Side-chain swaps in a minibinder for a Spirochaetales zinc/iron-chelating domain-containing protein

The binder covers a surface of helices and loops on this Spirochaetales protein, where aromatic side chains lie among acidic ones. Every structure here is a computer model, and every verdict on binding is calculated from those models, not measured.

Target: MDLFHPKDSFQFSCVKDCIKCCSGEPGFVYLSEKDLTKLLSHFKMKARDFVQKYCRFTSYYDENEVLCLQEKYNYECIFLEKNGCSVYEARPIQCSTYPFWTTIVYNKKSWDREAEDCPGMNQGAFISKETAMKQNFLYEENTPITRADLELLYES

Starting binder, 87 residues: MRRRHRHGFRSRLSAKAYKFRKAVLLVIFVMIEELEKMEPSPEKDELLDEMFKMFQILADEDGEYSEEEITEIFVKIVKKFLEIKKQ

Predicted structure:
């Protein structure tokens, strides 16, 4: 396991004004309840208004409807701006844990493939294995909120 | 742009397989965290190596390991973890 060696094995810093992770192909930014709560606080919006303006529902494995962000024309994330993510400090867990996703970090080949597209990889801060594992744990425990759970949230 | 960081069309696992692998992985992470609190020893280092190998097995969606094989390896890891915790 080349990338989960006991010593500092990762270098990564998000490059200022980079937009590469937020555009280019169809995709989903799934929102957990924690993500939604953080974004509501950031925008000072009620949940129903935020969901109507910025979100949509999609399938997720055996769940018919889970919450994710809308995309602009051209498959760009709804929060993508000229200089990067407009909600960078309140990013969903999916986004803030990048590049320490399971399918990226589990071997060197996958890391190197991702590094071809992300200029922040293999440069910048040294990230300890412990920190990378904590990010990967956050990524793995992150679960998108369902429509049913969201309706319960609206009532509280 | 050709690549997205968001989870999407790349997963090939059934919902059952995904949930199984995720559950095992999350337990492995908890055990690693507990081991890292303990004093260094050859037994700890060996078990950590086994846990990281399990991580790679779980992460490889195209791998050849069955759920039965994964379960057998996982149970052995848990038994070793519990024995080290008793020491």
């Amino acid at each position: 396991m080349d990338l989960f060696h006991p010593k500092d094995s990762f270098q990564f810093s998000c490059v200022k004004d980079c937009i590469k992770c937020c555009s280019g192909e169809p995709g989903f930014v799934y929102l957990s309840e924690k993500d939604l709560t953080k974004l509501l606080s950031h925008f000072k919006m009620k949940a129903r208004d935020f969901v109507q303006k910025y979100c949509r529902f999609t399938s997720y494995y055996d769940e018919n409807e889970v919450l994710c962000l809308q995309e602009k024309y051209n498959y760009e994330c709804i929060f993508l701006e000229k200089n990067g993510c407009s909600v960078y400090e309140a990013r969903p867990i999916q986004c803030s844990t990048y590049p320490f996703w399971t399918t990226i970090v589990y071997n060197k080949k996958s890391w190197d493939r991702e590094a071809e597209d992300c200029p922040g990889m293999n440069q910048g801060a040294f990230i300890s294995k412990e920190t990378a594992m904590k990010q990967n744990f956050l990524y793995e425990e992150n679960t998108p909120i369902t429509r049913a759970d969201l309706e319960l949230l609206y009532e509280s | 742009m050709r690549r997205r960081h968001r989870h999407g069309f790349r997963s090939r696992l059934s919902a059952k397989a995904y949930k199984f692998r995720k559950a095992v992985l999350l337990v492995i992470f908890v055990m690693i965290e507990e081991l890292e609190k303990m004093e260094p020893s050859p037994e700890k280092d060996e078990l950590l190596d086994e846990m990281f190998k399990m991580f790679q097995i779980l992460a490889d969606e195209d791998g050849e390991y069955s759920e039965e094989e994964i379960t057998e390896i996982f149970v052995k890891i848990v038994k070793k973890f519990l024995e080290i915790k008793k020491q």

Each mutant is made from the best design so far, the incumbent, and compared with it. All swaps are in the binder.

Leucine 26, in the first helix, rests against target Phe137 and Glu140. What does swapping it to lysine do?

Prediction: Computed binding goes down. Lys26 finds no steady partner, the binder shifts, and its Phe29 leaves target Asn136. A charged side chain probably replaces leucine poorly beside an aromatic ring.

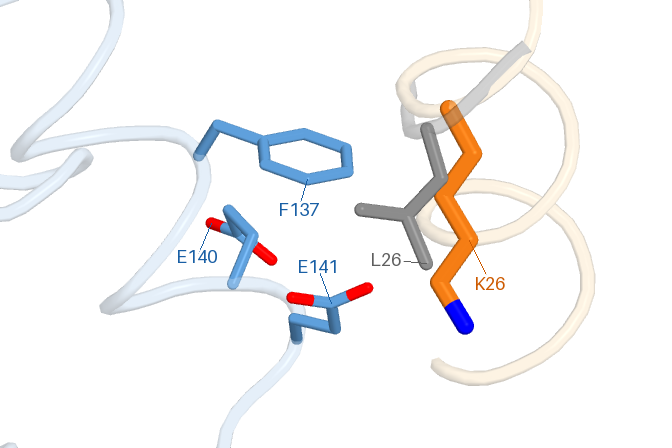
Leucine 26 to lysine near target Phe137, Glu140 and Glu141, with the old side chain gray, the new orange and the target blue. These views use one predicted model apiece and draw its polar contacts as dashes; only those that persist from model to model count as bonds in the text.

Loop residue His5 hydrogen-bonds to the backbone of target Cys21 and touches Tyr98 and Trp101. How does histidine 5 to glutamine fare?

Prediction: The swap is neutral. In a shifted pose, Gln5 meets target Glu25 and binder Gln56 hydrogen-bonds to target Asp2, perhaps offsetting the losses.

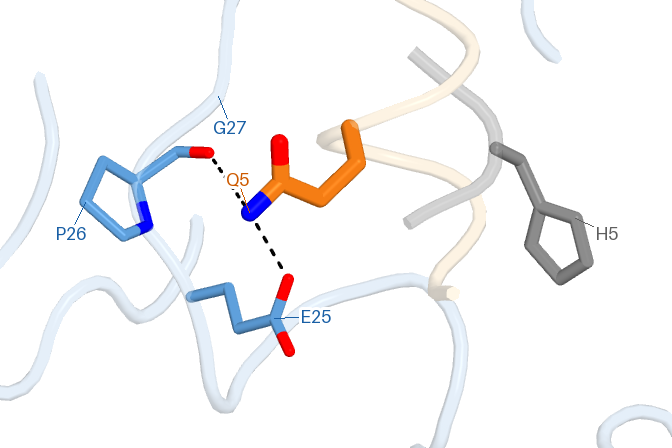
Histidine 5 to glutamine, with target Glu25, Pro26 and Gly27.

In the second helix, Phe52 contacts target Lys129 and Met133, while Ala59 and the adjoining loop's Asp60 touch target Tyr106. What follows from phenylalanine 52 to tyrosine, alanine 59 to tyrosine and aspartate 60 to glutamate?

Prediction: Together they are severely damaging. Tyr52 keeps the same partners and Glu60 meets target Met1. Tyr59 reaches target Leu3, Thr102, Tyr106 and Asn136, but binder Phe55 loses the last three. Crowding by the new ring is plausible, though that swap is not isolated.

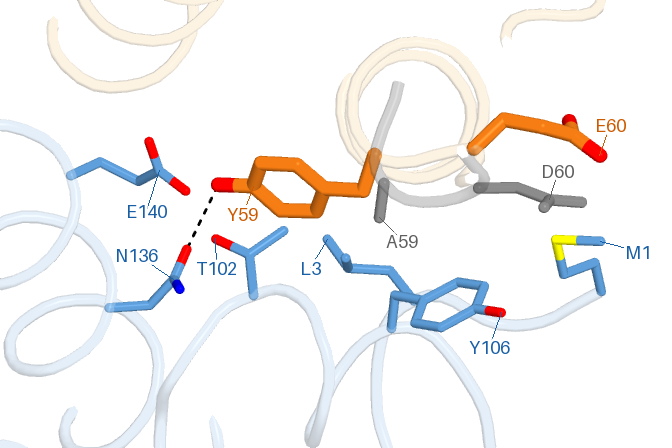
Alanine 59 to tyrosine and aspartate 60 to glutamate, with target Met1, Thr102, Tyr106 and Asn136.

Lys19, in the first helix, forms a salt bridge with target Asp62. Phe55, in the second, sits against target Thr102, Val105, Tyr106 and Asn136, and Asp60 also touches that tyrosine. What about lysine 19 to leucine, phenylalanine 55 to tyrosine and aspartate 60 to leucine?

Prediction: This mutant is far inferior by the score, and its placement is too uncertain to read contacts. Leucine cannot form the salt bridge, which may contribute.

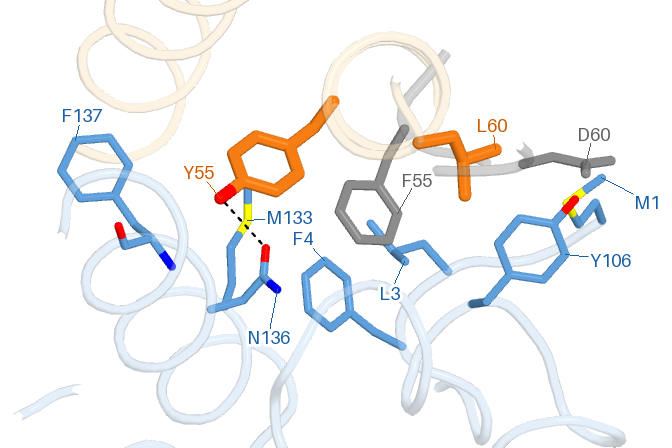
Phenylalanine 55 to tyrosine and aspartate 60 to leucine, with target Phe4, Tyr106 and Asn136.

Arg3, in the N-terminal loop, pairs with target Glu114 and Asp117, makes a backbone hydrogen bond to Glu25, and lies against the like-charged Arg113. What does arginine 3 to asparagine do?

Prediction: Computed binding holds level, although Asn3 only grazes target Gly27. Relief from repulsion may balance the lost salt bridges.

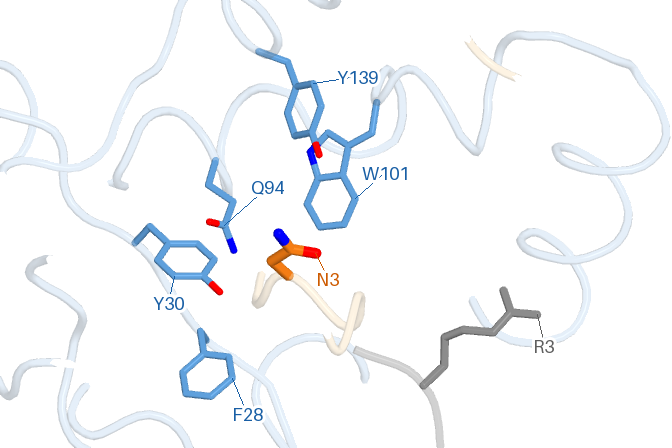
Arginine 3 to asparagine, with target Phe28, Tyr30 and Trp101.

The binder's first residue just brushes target Lys20. What comes of methionine 1 to tyrosine?

Prediction: It is tolerated. Tyr1 makes no lasting contact, as might be expected at a loose chain end.

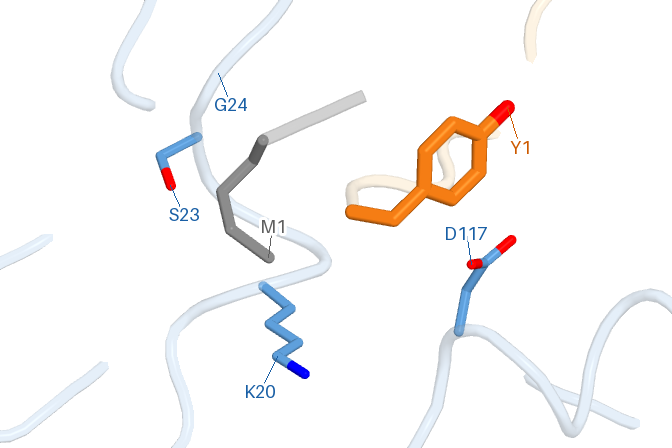
Methionine 1 to tyrosine, with target Lys20, Ser23 and Asp117.

Lys22, in the first helix, hydrogen-bonds to the backbone of target Glu140. How does lysine 22 to glutamate compare?

Prediction: Computed binding falls sharply. Glu22 has no steady partner, and the binder moves toward target Glu130 and Lys134, losing contacts at Tyr61 and Asp62. Glutamate cannot donate the hydrogen bond and may be repelled by this acidic patch.

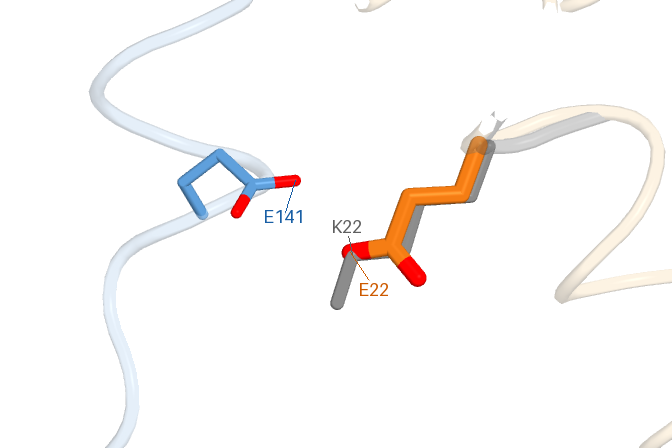
Lysine 22 to glutamate, with target Glu141.

With the same hydrogen bond in the incumbent, what does lysine 22 to glycine do?

Prediction: It too is strongly deleterious. Gly22 holds no contact, and the shifted binder again leaves target Asp62. Repulsion cannot explain both mutants, so lysine itself probably anchors the helix.

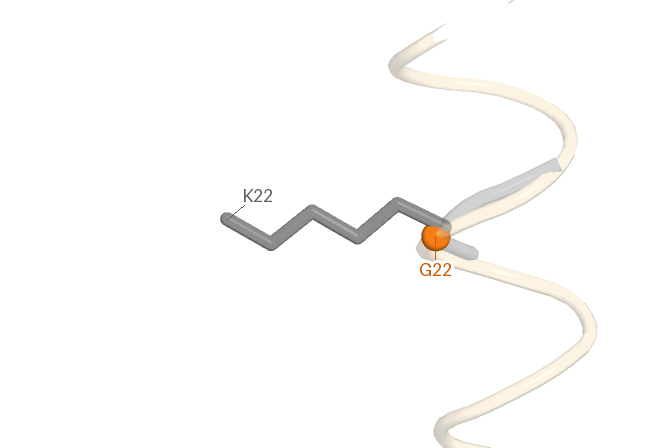
Lysine 22 to glycine, with no target residue near enough to draw.

Loop residue Phe9 touches target Phe28, Leu25 in the first helix touches target Glu140, and Phe52 touches target Lys129 and Met133. What happens with phenylalanine 9 to asparagine, leucine 25 to methionine and phenylalanine 52 to glutamate?

Prediction: The combination is neutral. Asn9 skims target Tyr60, Tyr61 and Tyr139, Met25 adds target Thr102, and Glu52 sits near the like-charged target Asp2. Neither ring seems essential, though gains could mask losses.

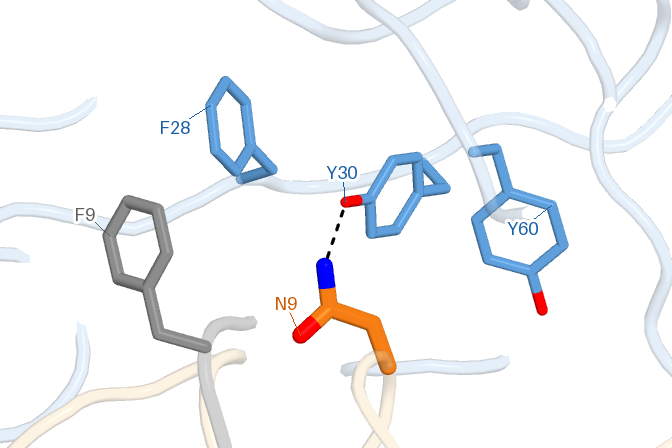
Phenylalanine 9 to asparagine, with target Phe28, Tyr30 and Tyr60.

Leu26 lies on target Phe137 and Glu140, while Phe55 and Asp60 both meet target Tyr106. How about leucine 26 to phenylalanine, phenylalanine 55 to tryptophan and aspartate 60 to glutamate?

Prediction: The set weakens modelled binding. Phe26 retains only target Phe137, and Glu60 lacks a steady partner. Trp55 contacts target Val105 and Met133 and hydrogen-bonds to Asn136, but leaves Thr102 and Tyr106. The larger rings may be what shifts the binder off target Asp62.

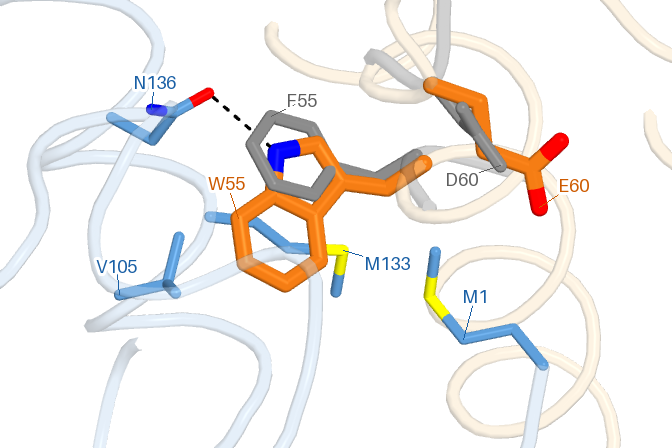
Phenylalanine 55 to tryptophan and aspartate 60 to glutamate, with target Val105, Met133 and Asn136.

Phe55 nestles among target Thr102, Val105, Tyr106 and Asn136. What does phenylalanine 55 to tyrosine do alone?

Prediction: It is beneficial, and this mutant becomes the incumbent. Tyr55 keeps target Thr102 and Tyr106, adds Phe4 and hydrogen-bonds to Asn136, while binder Asp60 loses its contact. The hydroxyl likely supplies a polar link without much added bulk. The earlier setback with Tyr55 therefore points to its companion leucines.

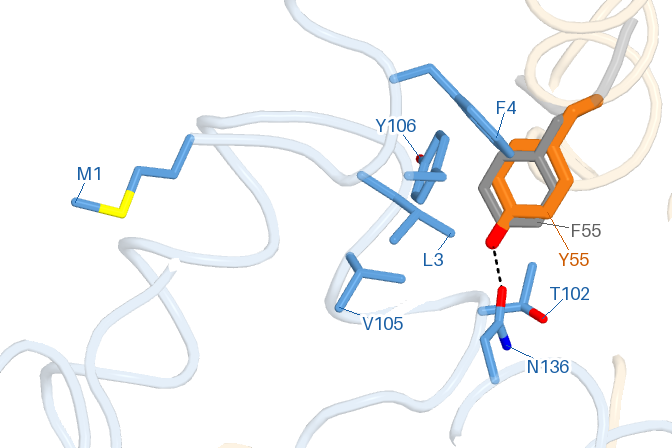
Phenylalanine 55 to tyrosine, with target Phe4, Thr102, Tyr106 and Asn136.

Loop residue Arg2 has no regular partner, Gln56 in the second helix hydrogen-bonds to the backbone of target Tyr106, and Ala59 touches that residue. What results from arginine 2 to serine, glutamine 56 to arginine and alanine 59 to glycine?

Prediction: Computed binding barely moves. In a shifted pose, Ser2 hydrogen-bonds to the backbone of target Phe28, while Arg56 and Gly59 make only glancing contacts. Gains elsewhere, at target Thr102, Thr103 and Tyr106, may compensate.

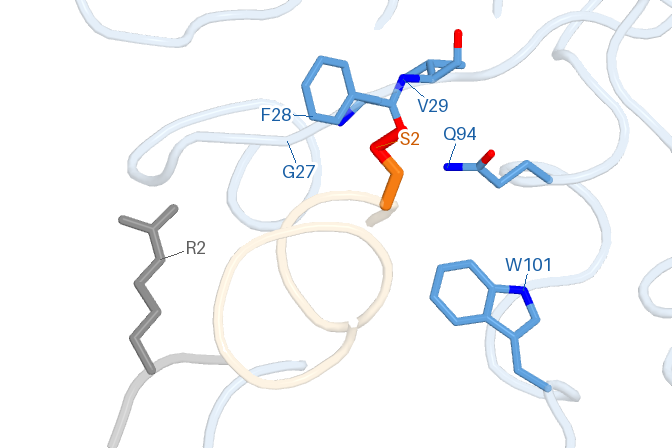
Arginine 2 to serine, with target Gly27, Phe28 and Trp101.

Ala59 leans on target Tyr106. What does alanine 59 to glycine do by itself?

Prediction: It is tolerated. Gly59 scarcely touches the target, but binder Leu25, Asp60 and Glu61 reach target Thr102, Tyr106 and Thr103 respectively, apparently making up the difference.

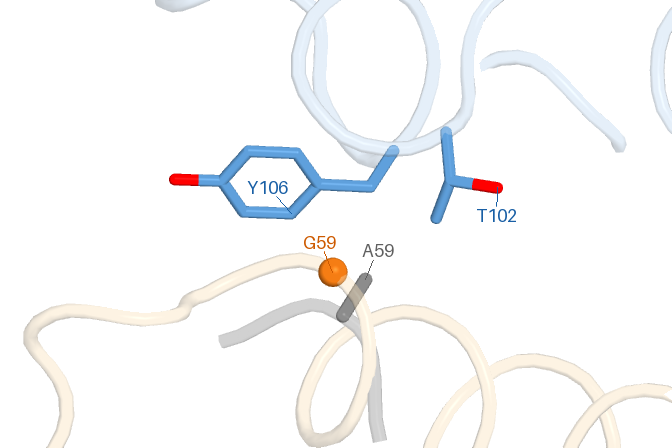
Alanine 59 to glycine, with target Thr102 and Tyr106.

In the incumbent, loop residue His7 lies against target Gly27 and Phe28. How does histidine 7 to asparagine fare?

Prediction: The score is essentially unchanged. The pose shifts and Asn7 only brushes target Phe28, suggesting that histidine contributes little.

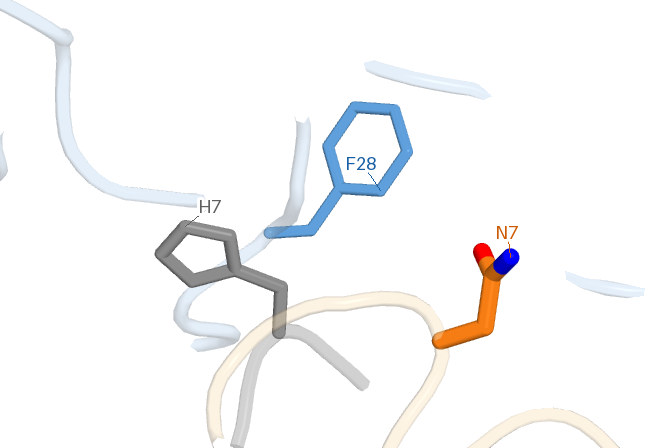
Histidine 7 to asparagine, with target Phe28.

Arg2 is unpartnered, His5 now touches target Cys21, Tyr98 and Glu114, and Tyr55 links target Phe4, Thr102, Tyr106 and Asn136. What about arginine 2 to lysine, histidine 5 to glutamate and tyrosine 55 to lysine?

Prediction: Computed binding drops steeply. Lys2 reaches target Cys21 and Glu114, and Glu5 hydrogen-bonds to target Phe28 and Tyr139. However, Lys55 merely grazes target Phe4, and the shifted binder loses its links to target Tyr60 and Asp62. The missing ring is a likely cause, though not an isolated one.

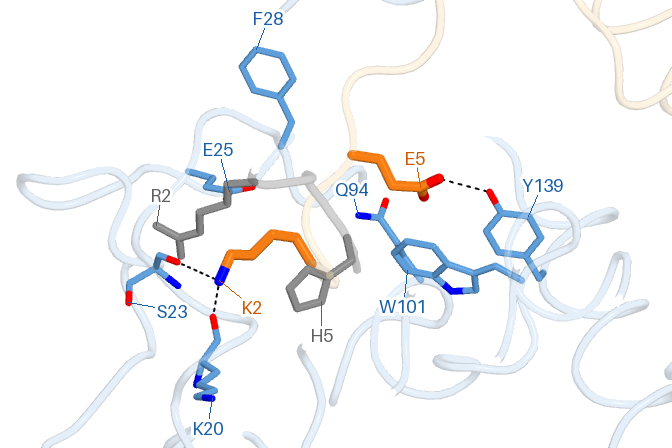
Histidine 5 to glutamate and arginine 2 to lysine, with target Lys20, Phe28 and Tyr139.

Phe9 now brushes target Trp101, Ile32 in the first helix contacts target Met133, and Ala59 touches target Tyr106. What follows from phenylalanine 9 to glutamine, isoleucine 32 to tyrosine and alanine 59 to glycine?

Prediction: The combination is advantageous and becomes the incumbent. Gln9 has no steady contact and Gly59 only faint ones. Tyr32 spans target Phe4, Lys129 and Met133, hydrogen-bonding to the lysine, and in the shifted pose binder Ile28 also meets target Phe4. This broader packing may explain the gain, but Tyr32 is not tested alone.

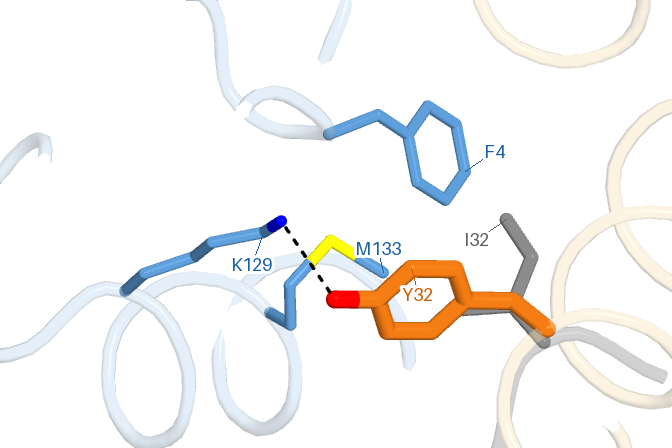
Isoleucine 32 to tyrosine, with target Phe4, Lys129 and Met133.

That mutant is the best overall, carrying Gln9, Tyr32, Tyr55 and Gly59. It is far superior to the start by the score, with a confidently modelled interface.

Final binder: MRRRHRHGQRSRLSAKAYKFRKAVLLVIFVMYEELEKMEPSPEKDELLDEMFKMYQILGDEDGEYSEEEITEIFVKIVKKFLEIKKQ

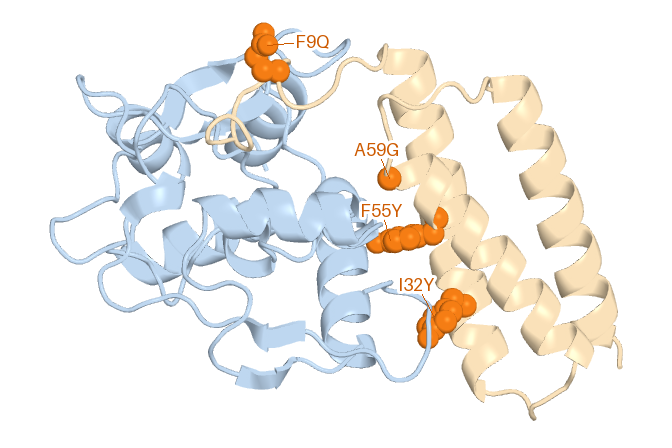
The final complex, target pale blue and binder pale orange, with side chains that differ from the start as orange spheres.

The predictions favor a binder anchored by its two helices. Position 22 wants lysine, which in the final model makes both a backbone hydrogen bond and a salt bridge with target Glu140. Position 26 suits leucine against target Phe137, and position 55 suits tyrosine, combining ring packing with a hydrogen bond to target Asn136. Less directly supported are Tyr32 beside target Phe4, Lys129 and Met133, Phe29 across target Met133 and Phe137, and Lys19 paired with target Asp62.

The N-terminal loop accepts varied swaps, and position 59 tolerates glycine. The models argue against glutamate or glycine at 22 and lysine at 26. On evidence from combined swaps only, they also discourage phenylalanine at 26, tryptophan or lysine at 55, and tyrosine at 59.